# Recognition of the RutC family protein slr0709 by a helical minibinder

The target was slr0709, a bacterial protein of the RutC family.

Target sequence: MTMKIIQTAQAPAPVGPYNQAIAANGFLFTAGQIALDPQTMTIMGEGNVEVQAKQVLTNLGAVLQEAGCGWENVVKTTVFLKDMNDFAAVNAIYGQYFDEATAPARSCVEVARLPKDVLVEIDCVAVLPT

Starting binder, 86 residues: SVEEDARELRALLQEFDALVAELRAANRGRPLSPEQAARLSRLAARITRVFVAIIMNPDTSLEDRRAAVAGYLAMRREALRLRNGQ

In silico complex, binder last:
């Protein structure tokens, strides 16, 4: 089994024993992303879930791009919300990145707390291009 | 303090560069031994702790944050290259 570690300066640096993504067996598995500015590690859009969702997806996009993937390669997402009442707002931003006909499978759950008290976190699984 | 942590991070990154140079000279591209990997991991763990302290301190300036992030990412890239025999 061959594993490849994905690293990019265009997404937030890991703050522990994990990597931004791992590619293995034709798949890419990303760490969860929150709304951090990659250059300063500061939260963008405090209190604003729409700004946060956009930054999260920007950070995921940078990781995908580093792995040679686009949004069309994503087959699964997991969306973690601090407050499920934010679902429609997050869904509107999220929908800008995926075609409805080919969108990935998705789980969306409400959680007691997210890192740095952010409002949204997203991770994904993609199929590496051949 | 922010100044103390920034100074410590720079010193630890210098120690890291020295360790990488030592290991490259000793191994000439061969994989790290378990002992060598453990030495690298211990130093990387110390660096990570100071890096997190800098990032978590609300008084750290944007300039200091950018410098810490750049140095930390460079360390992680080099550690990966060394583990891969590069």
């Amino acid at each position: 089994m061959t594993m490849k570690i994905i690293q990019t300066a265009q997404a937030p640096a890991p703050v522990g024993p994990y990597n931004q993504a791992i590619a293995a067996n034709g798949f890419l598995f990303t760490a969860g992303q929150i709304a951090l500015d990659p250059q300063t590690m500061t939260i963008m859009g405090e209190g604003n879930v729409e700004v946060q969702a956009k930054q999260v997806l920007t950070n995921l996009g940078a990781v995908l791009q580093e792995a040679g993937c686009g949004w069309e390669n994503v087959v699964k997402t997991t969306v973690f919300l601090k407050d499920m009442n934010d679902f429609a707002a997050v869904n509107a931003i999220y929908g800008q990145y995926f075609d409805e006909a080919t969108a990935p499978a998705r789980s969306c759950v409400e959680v007691a707390r997210l890192p740095k008290d952010v409002l949204v976190e997203i991770d994904c699984v993609a199929v590496l291009p051949t | 303090s922010v100044e103390e942590d920034a100074r410590e991070l720079r010193a630890l990154l210098q120690e890291f560069d020295a360790l990488v140079a030592e290991l490259r000279a000793a191994n000439r591209g061969r994989p790290l031994s378990p002992e060598q990997a453990a030495r690298l991991s211990r130093l990387a763990a110390r660096i990570t702790r100071v890096f997190v302290a800098i990032i978590m301190n609300p008084d750290t300036s944007l300039e200091d944050r950018r410098a810490a992030v750049a140095g930390y990412l460079a360390m992680r890239r080099e550690a990966l290259r060394l583990r891969n025999g590069q």

The site consisted of target loops: an N-terminal stretch from Ile5 to Gln20, the segment from Pro38 to Thr42, and Lys116. The binder faced them with its second and third helices. All structures and outcomes here were computed, and none was measured. Each design was made from, and compared with, the best so far, called the parent. Substitutions always refer to the binder.

## 1. Met56Glu

Met56, on helix 2, only grazed target Lys116. With Met56Glu, predicted binding went up, and the design became the parent. Glu56 formed a salt bridge with Lys116, so the gain probably came from giving that positive charge a partner.

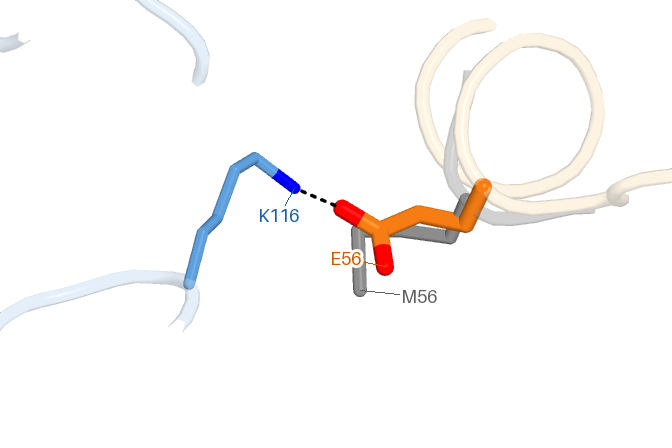
Met56Glu beside target Lys116, with the old side chain gray, the new one orange and target residues blue. The close-ups each come from a single predicted structure, whose polar contacts are dashed; a bond that most other predictions lack is treated as absent in the text.

## 2. Arg65Tyr

Arg65, on helix 3, lay against target Thr40 and Thr42. For Arg65Tyr, binding was expected to fall sharply, and the substitution was dropped. No reliable docking arrangement emerged. A rigid ring presumably could not replace the long, flexible arginine, which in the starting model also hydrogen-bonded to the Thr40 backbone.

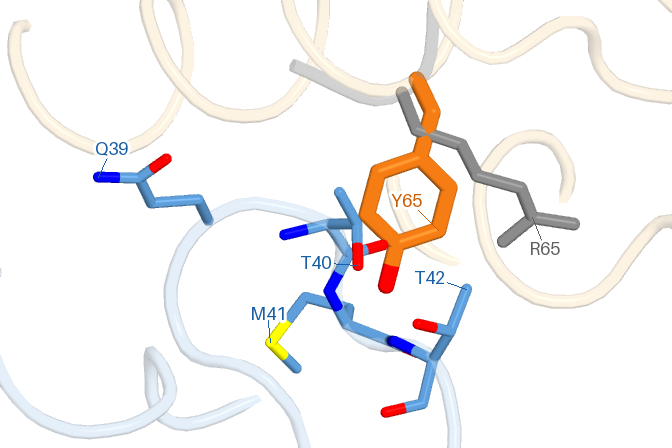
Arg65Tyr overlaid on the parent's pose, with target Gln39, Thr40, Met41 and Thr42.

## 3. Leu80Phe

Leu80, on helix 3, touched target Ile5 and Gln7. The Leu80Phe variant performed worse than the parent in the prediction, so leucine stayed. Phe80 met the same two residues, and the contacts left the loss unexplained.

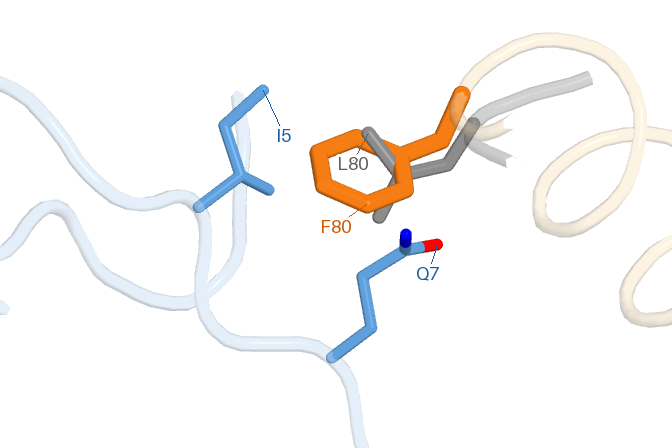
Leu80Phe with target Ile5 and Gln7.

## 4. Arg65Met

Arg65 again began against target Thr40 and Thr42. Arg65Met badly hurt predicted binding and was discarded. The variant could not be placed with confidence. Methionine is long and flexible but lacks the charged, hydrogen-bonding guanidinium group, which suggested that reach alone was insufficient.

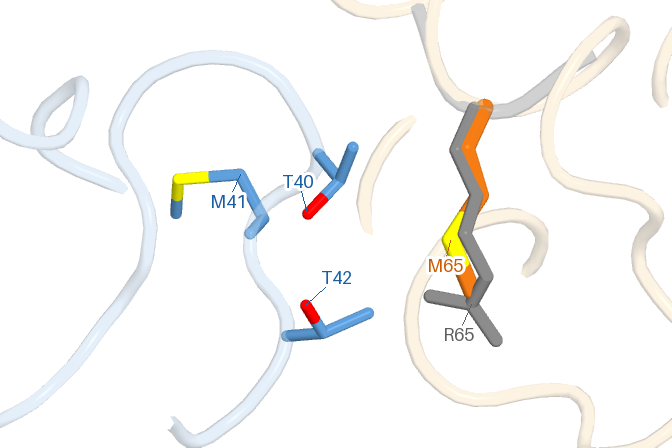
Arg65Met overlaid on the parent's pose, with target Thr40, Met41 and Thr42.

## 5. Leu73Phe

Leu73, on helix 3, rested on target Ala9 and Ala13. With Leu73Phe, modelled binding went up, giving a new parent. Phe73 lay along target Gln7, Thr8 and Ala9. Small side chains leave a loop's surface accessible, and a broad ring probably covered this one better.

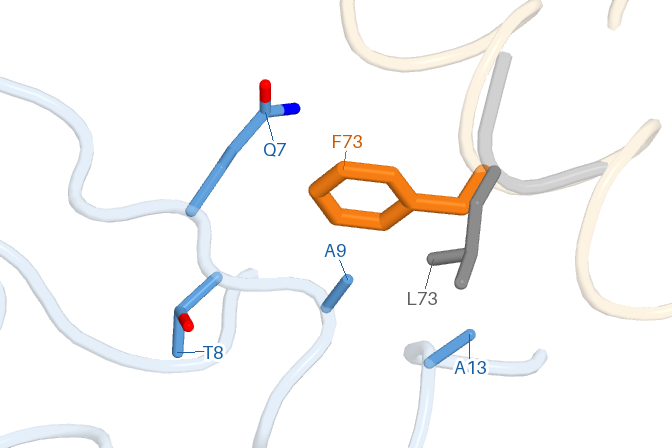
Leu73Phe with target Gln7, Thr8, Ala9 and Ala13.

## 6. Arg65Gln + Phe73Leu

Arg65 contacted target Thr40 and Thr42, while Phe73 covered Gln7 to Ala9. For the pair, binding was expected to fall steeply, and neither substitution was kept. No convincing complex was modelled. Design 1 had docked with Leu73 and differed only at position 65, which pointed to the shorter, neutral glutamine as the main cause.

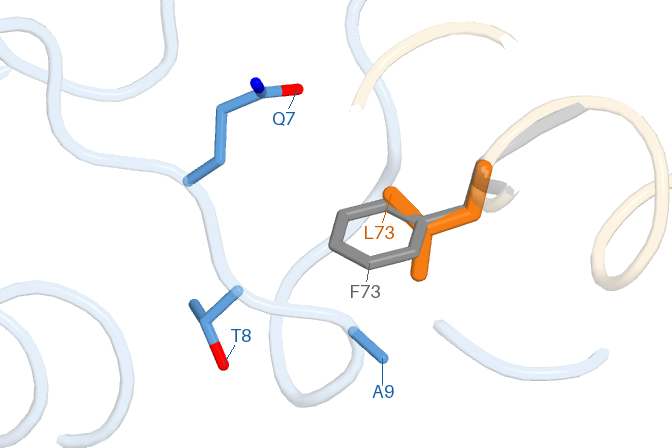
The Phe73Leu substitution with target Gln7, Thr8 and Ala9.

## 7. Val52Gly + Leu62Glu

Val52, on helix 2, touched target Val15, and Leu62, on helix 3, touched target Thr40. The double variant outperformed the parent in the prediction and replaced it. Both new residues made only marginal contact, while binder Arg76 gained a hydrogen bond to the target's Pro14 backbone. Less bulk may have let the helices settle against the loops, but neither substitution could be credited alone.

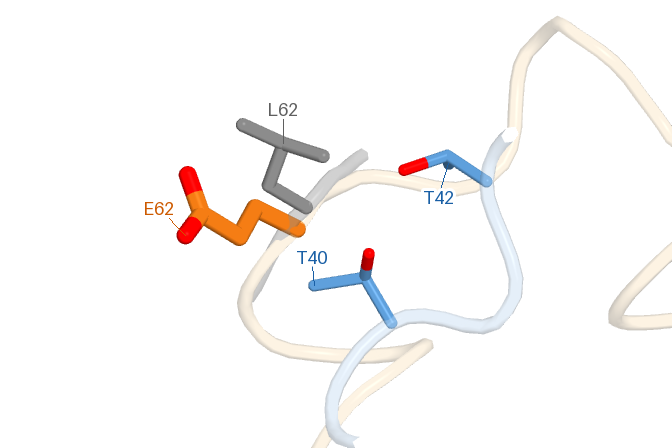
The Leu62Glu substitution with target Thr40 and Thr42.

## 8. Glu56Ile

Glu56 held the salt bridge to target Lys116. Glu56Ile severely hurt predicted binding, so glutamate was retained. Ile56 scarcely reached the lysine, and binder Phe73 lost contact with target Ala13. Both nonpolar residues tried at position 56 trailed glutamate, supporting the importance of the charge pair.

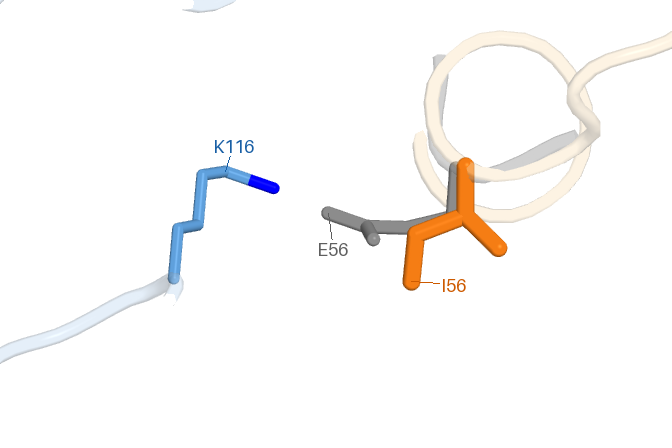
Glu56Ile beside target Lys116.

## 9. Ile55Leu + Arg65Glu

Ile55, on helix 2, leaned on target Met41, while Arg65 contacted Thr40 and Thr42 and hydrogen-bonded to the Thr40 backbone. With both replaced, computed binding went far down, and the parent stood. The variant's position on the target was uncertain. Glutamate cannot donate arginine's hydrogen bond, making it the likelier cause, although the effect of Leu55 remained unknown.

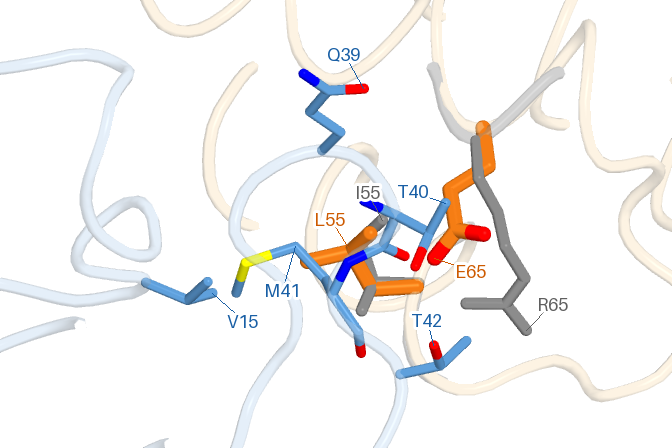
Ile55Leu + Arg65Glu overlaid on the parent's pose, with target Val15, Gln39, Thr40, Met41 and Thr42.

## 10. Gly52Ile

Gly52 hardly met target Val15. For Gly52Ile, binding was expected to fall, and glycine stayed. Ile52 did pack against Val15, but binder Thr48 lost that contact, Phe73 left target Ala13, and Arg76 lost its hydrogen bond to target Asn19. The branched side chain may have wedged the surfaces apart, gaining one contact at the expense of others.

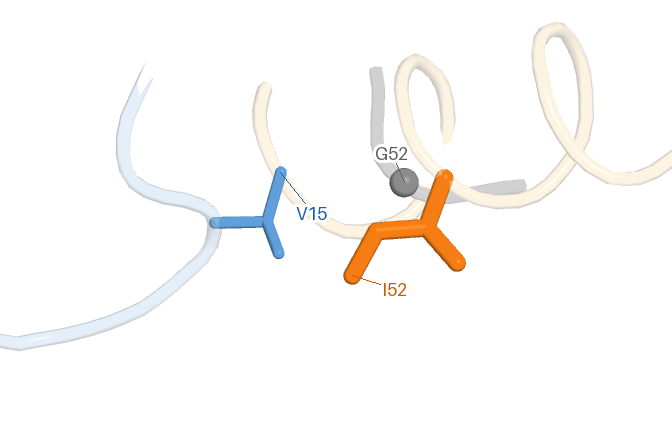
Gly52Ile beside target Val15.

## 11. Arg66Gln

Arg66, on helix 3, touched target Gln39 and Thr40 and hydrogen-bonded to Gln39. The Arg66Gln variant was predicted to perform on par with the parent and was not adopted. Gln66 only brushed those residues, while binder Arg76 gained a backbone hydrogen bond with target Gln7. Unlike its neighbor Arg65, this arginine appeared dispensable.

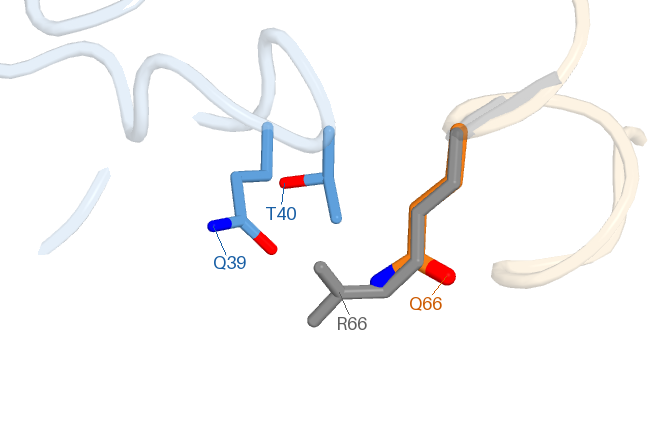
Arg66Gln with target Gln39 and Thr40.

## 12. Gly52Ser

Gly52 had little contact with target Val15. Gly52Ser neither helped nor hurt predicted binding, and the parent was kept. Ser52 likewise skimmed Val15, suggesting room for a small side chain. Binder Phe73 lost target Ala13 here too, so that contact alone was unlikely to explain the earlier declines.

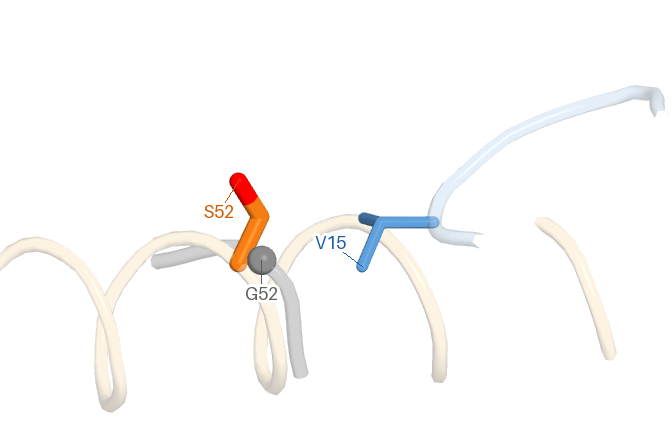
Gly52Ser beside target Val15.

## 13. Phe73Trp

In the current parent, Phe73 touched target Thr8, Ala9, Ala13 and Gln20. With Phe73Trp, predicted binding went up, and the design became the parent. Trp73 kept those contacts and added Gln7 and Pro14. The progression from leucine through phenylalanine to tryptophan suggested that this loop rewarded a wide, flat surface.

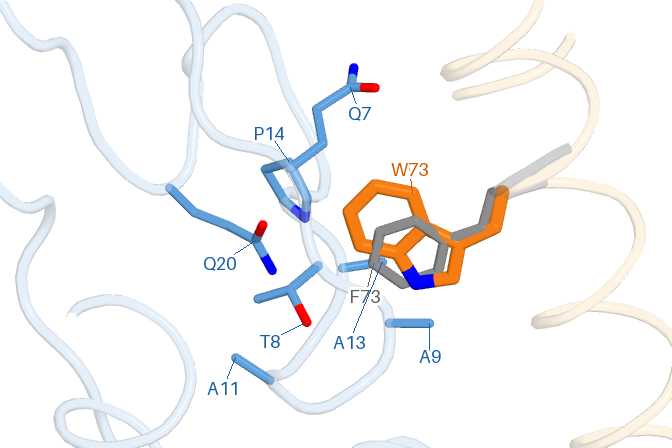
Phe73Trp with target Gln7, Thr8, Ala9, Ala11, Ala13, Pro14 and Gln20.

## 14. Arg76Glu

Arg76, on helix 3, lay against target Pro14 and hydrogen-bonded to Asn19 and the backbones of Pro14 and Tyr18. For Arg76Glu, binding was expected to fall, so arginine remained. Glu76 instead hydrogen-bonded to target Gln7, and the binder's Thr48, Trp73 and Leu80 each lost a contact, though Phe51 and Val69 gained one. Backbone carbonyls need hydrogen-bond donors, which probably explained why a carboxylate served less well.

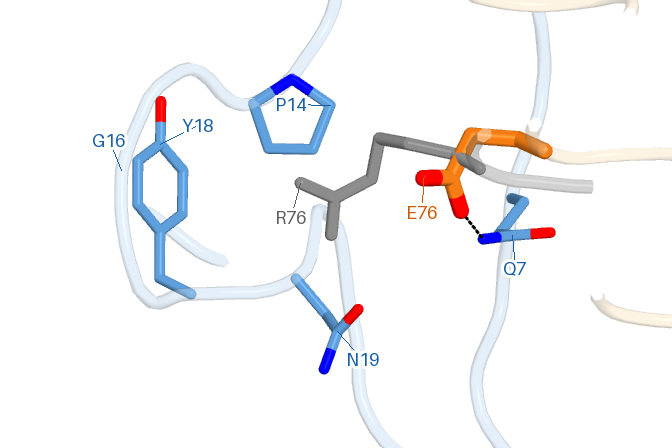
Arg76Glu with target Gln7, Pro14, Gly16, Tyr18 and Asn19.

## 15. Glu62Gln

In this parent, Glu62 rested against target Thr40. The Glu62Gln variant matched the parent in the prediction and was not carried forward. Gln62 kept the contact, implying that the negative charge mattered little here.

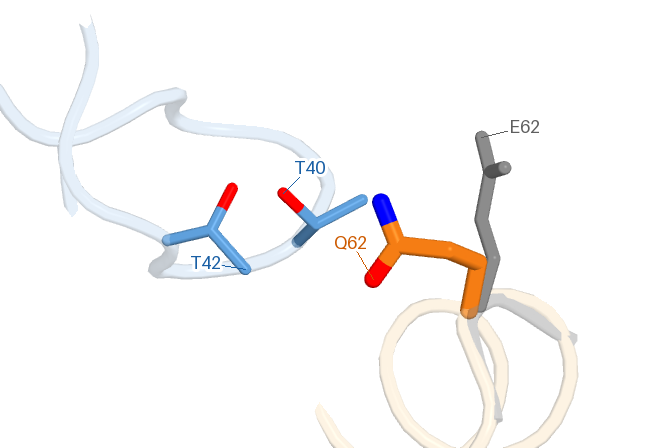
Glu62Gln with target Thr40 and Thr42.

## 16. Arg77Trp

Arg77, on helix 3, only grazed target Gln7 and Ala9. Arg77Trp left predicted binding about the same, and arginine was retained. Trp77 packed against Gln7, while binder Arg76 exchanged its bonds to the Pro14 and Tyr18 backbones for one to Gln7. These gains and losses may have cancelled.

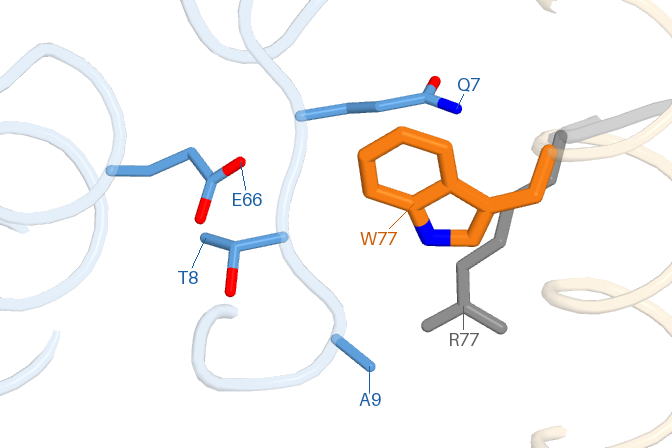
Arg77Trp with target Gln7, Thr8, Ala9 and Glu66.

## The resulting binder

Design 13 was the best overall, carrying Val52Gly + Met56Glu + Leu62Glu + Leu73Trp. It was predicted to bind far better than the starting design, and its interface was modelled with confidence.

Final sequence: SVEEDARELRALLQEFDALVAELRAANRGRPLSPEQAARLSRLAARITRVFGAIIENPDTSEEDRRAAVAGYWAMRREALRLRNGQ

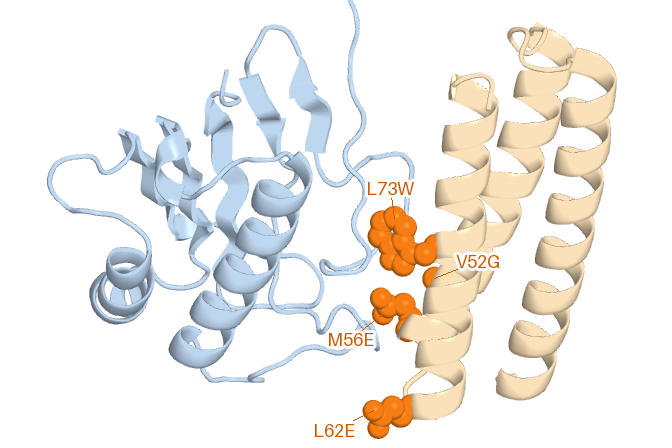
The final complex, with the target pale blue, the binder pale orange and side chains that differ from the start as orange spheres.

## What the target wanted

The predictions favored four anchors on the binder: Glu56 paired with target Lys116, Arg65 against the Thr40 backbone, a large aromatic residue at position 73 across the N-terminal loop, and Arg76 donating hydrogen bonds around Pro14, Tyr18 and Asn19. Around these, binder Thr48 and Phe51 met target Val15, Ile55 met Met41, and Tyr72 met Ala13 and Pro14, although none was tested alone.

Position 52 did best with glycine or serine, and position 80 preferred leucine to phenylalanine. Positions 62, 66 and 77 each tolerated the replacement tried against the retained residue. The predictions argued against bulk at 52, a nonpolar residue at 56 and an acid at 76. Above all, they favored keeping Arg65, since every design without it lost a well-defined place on the target.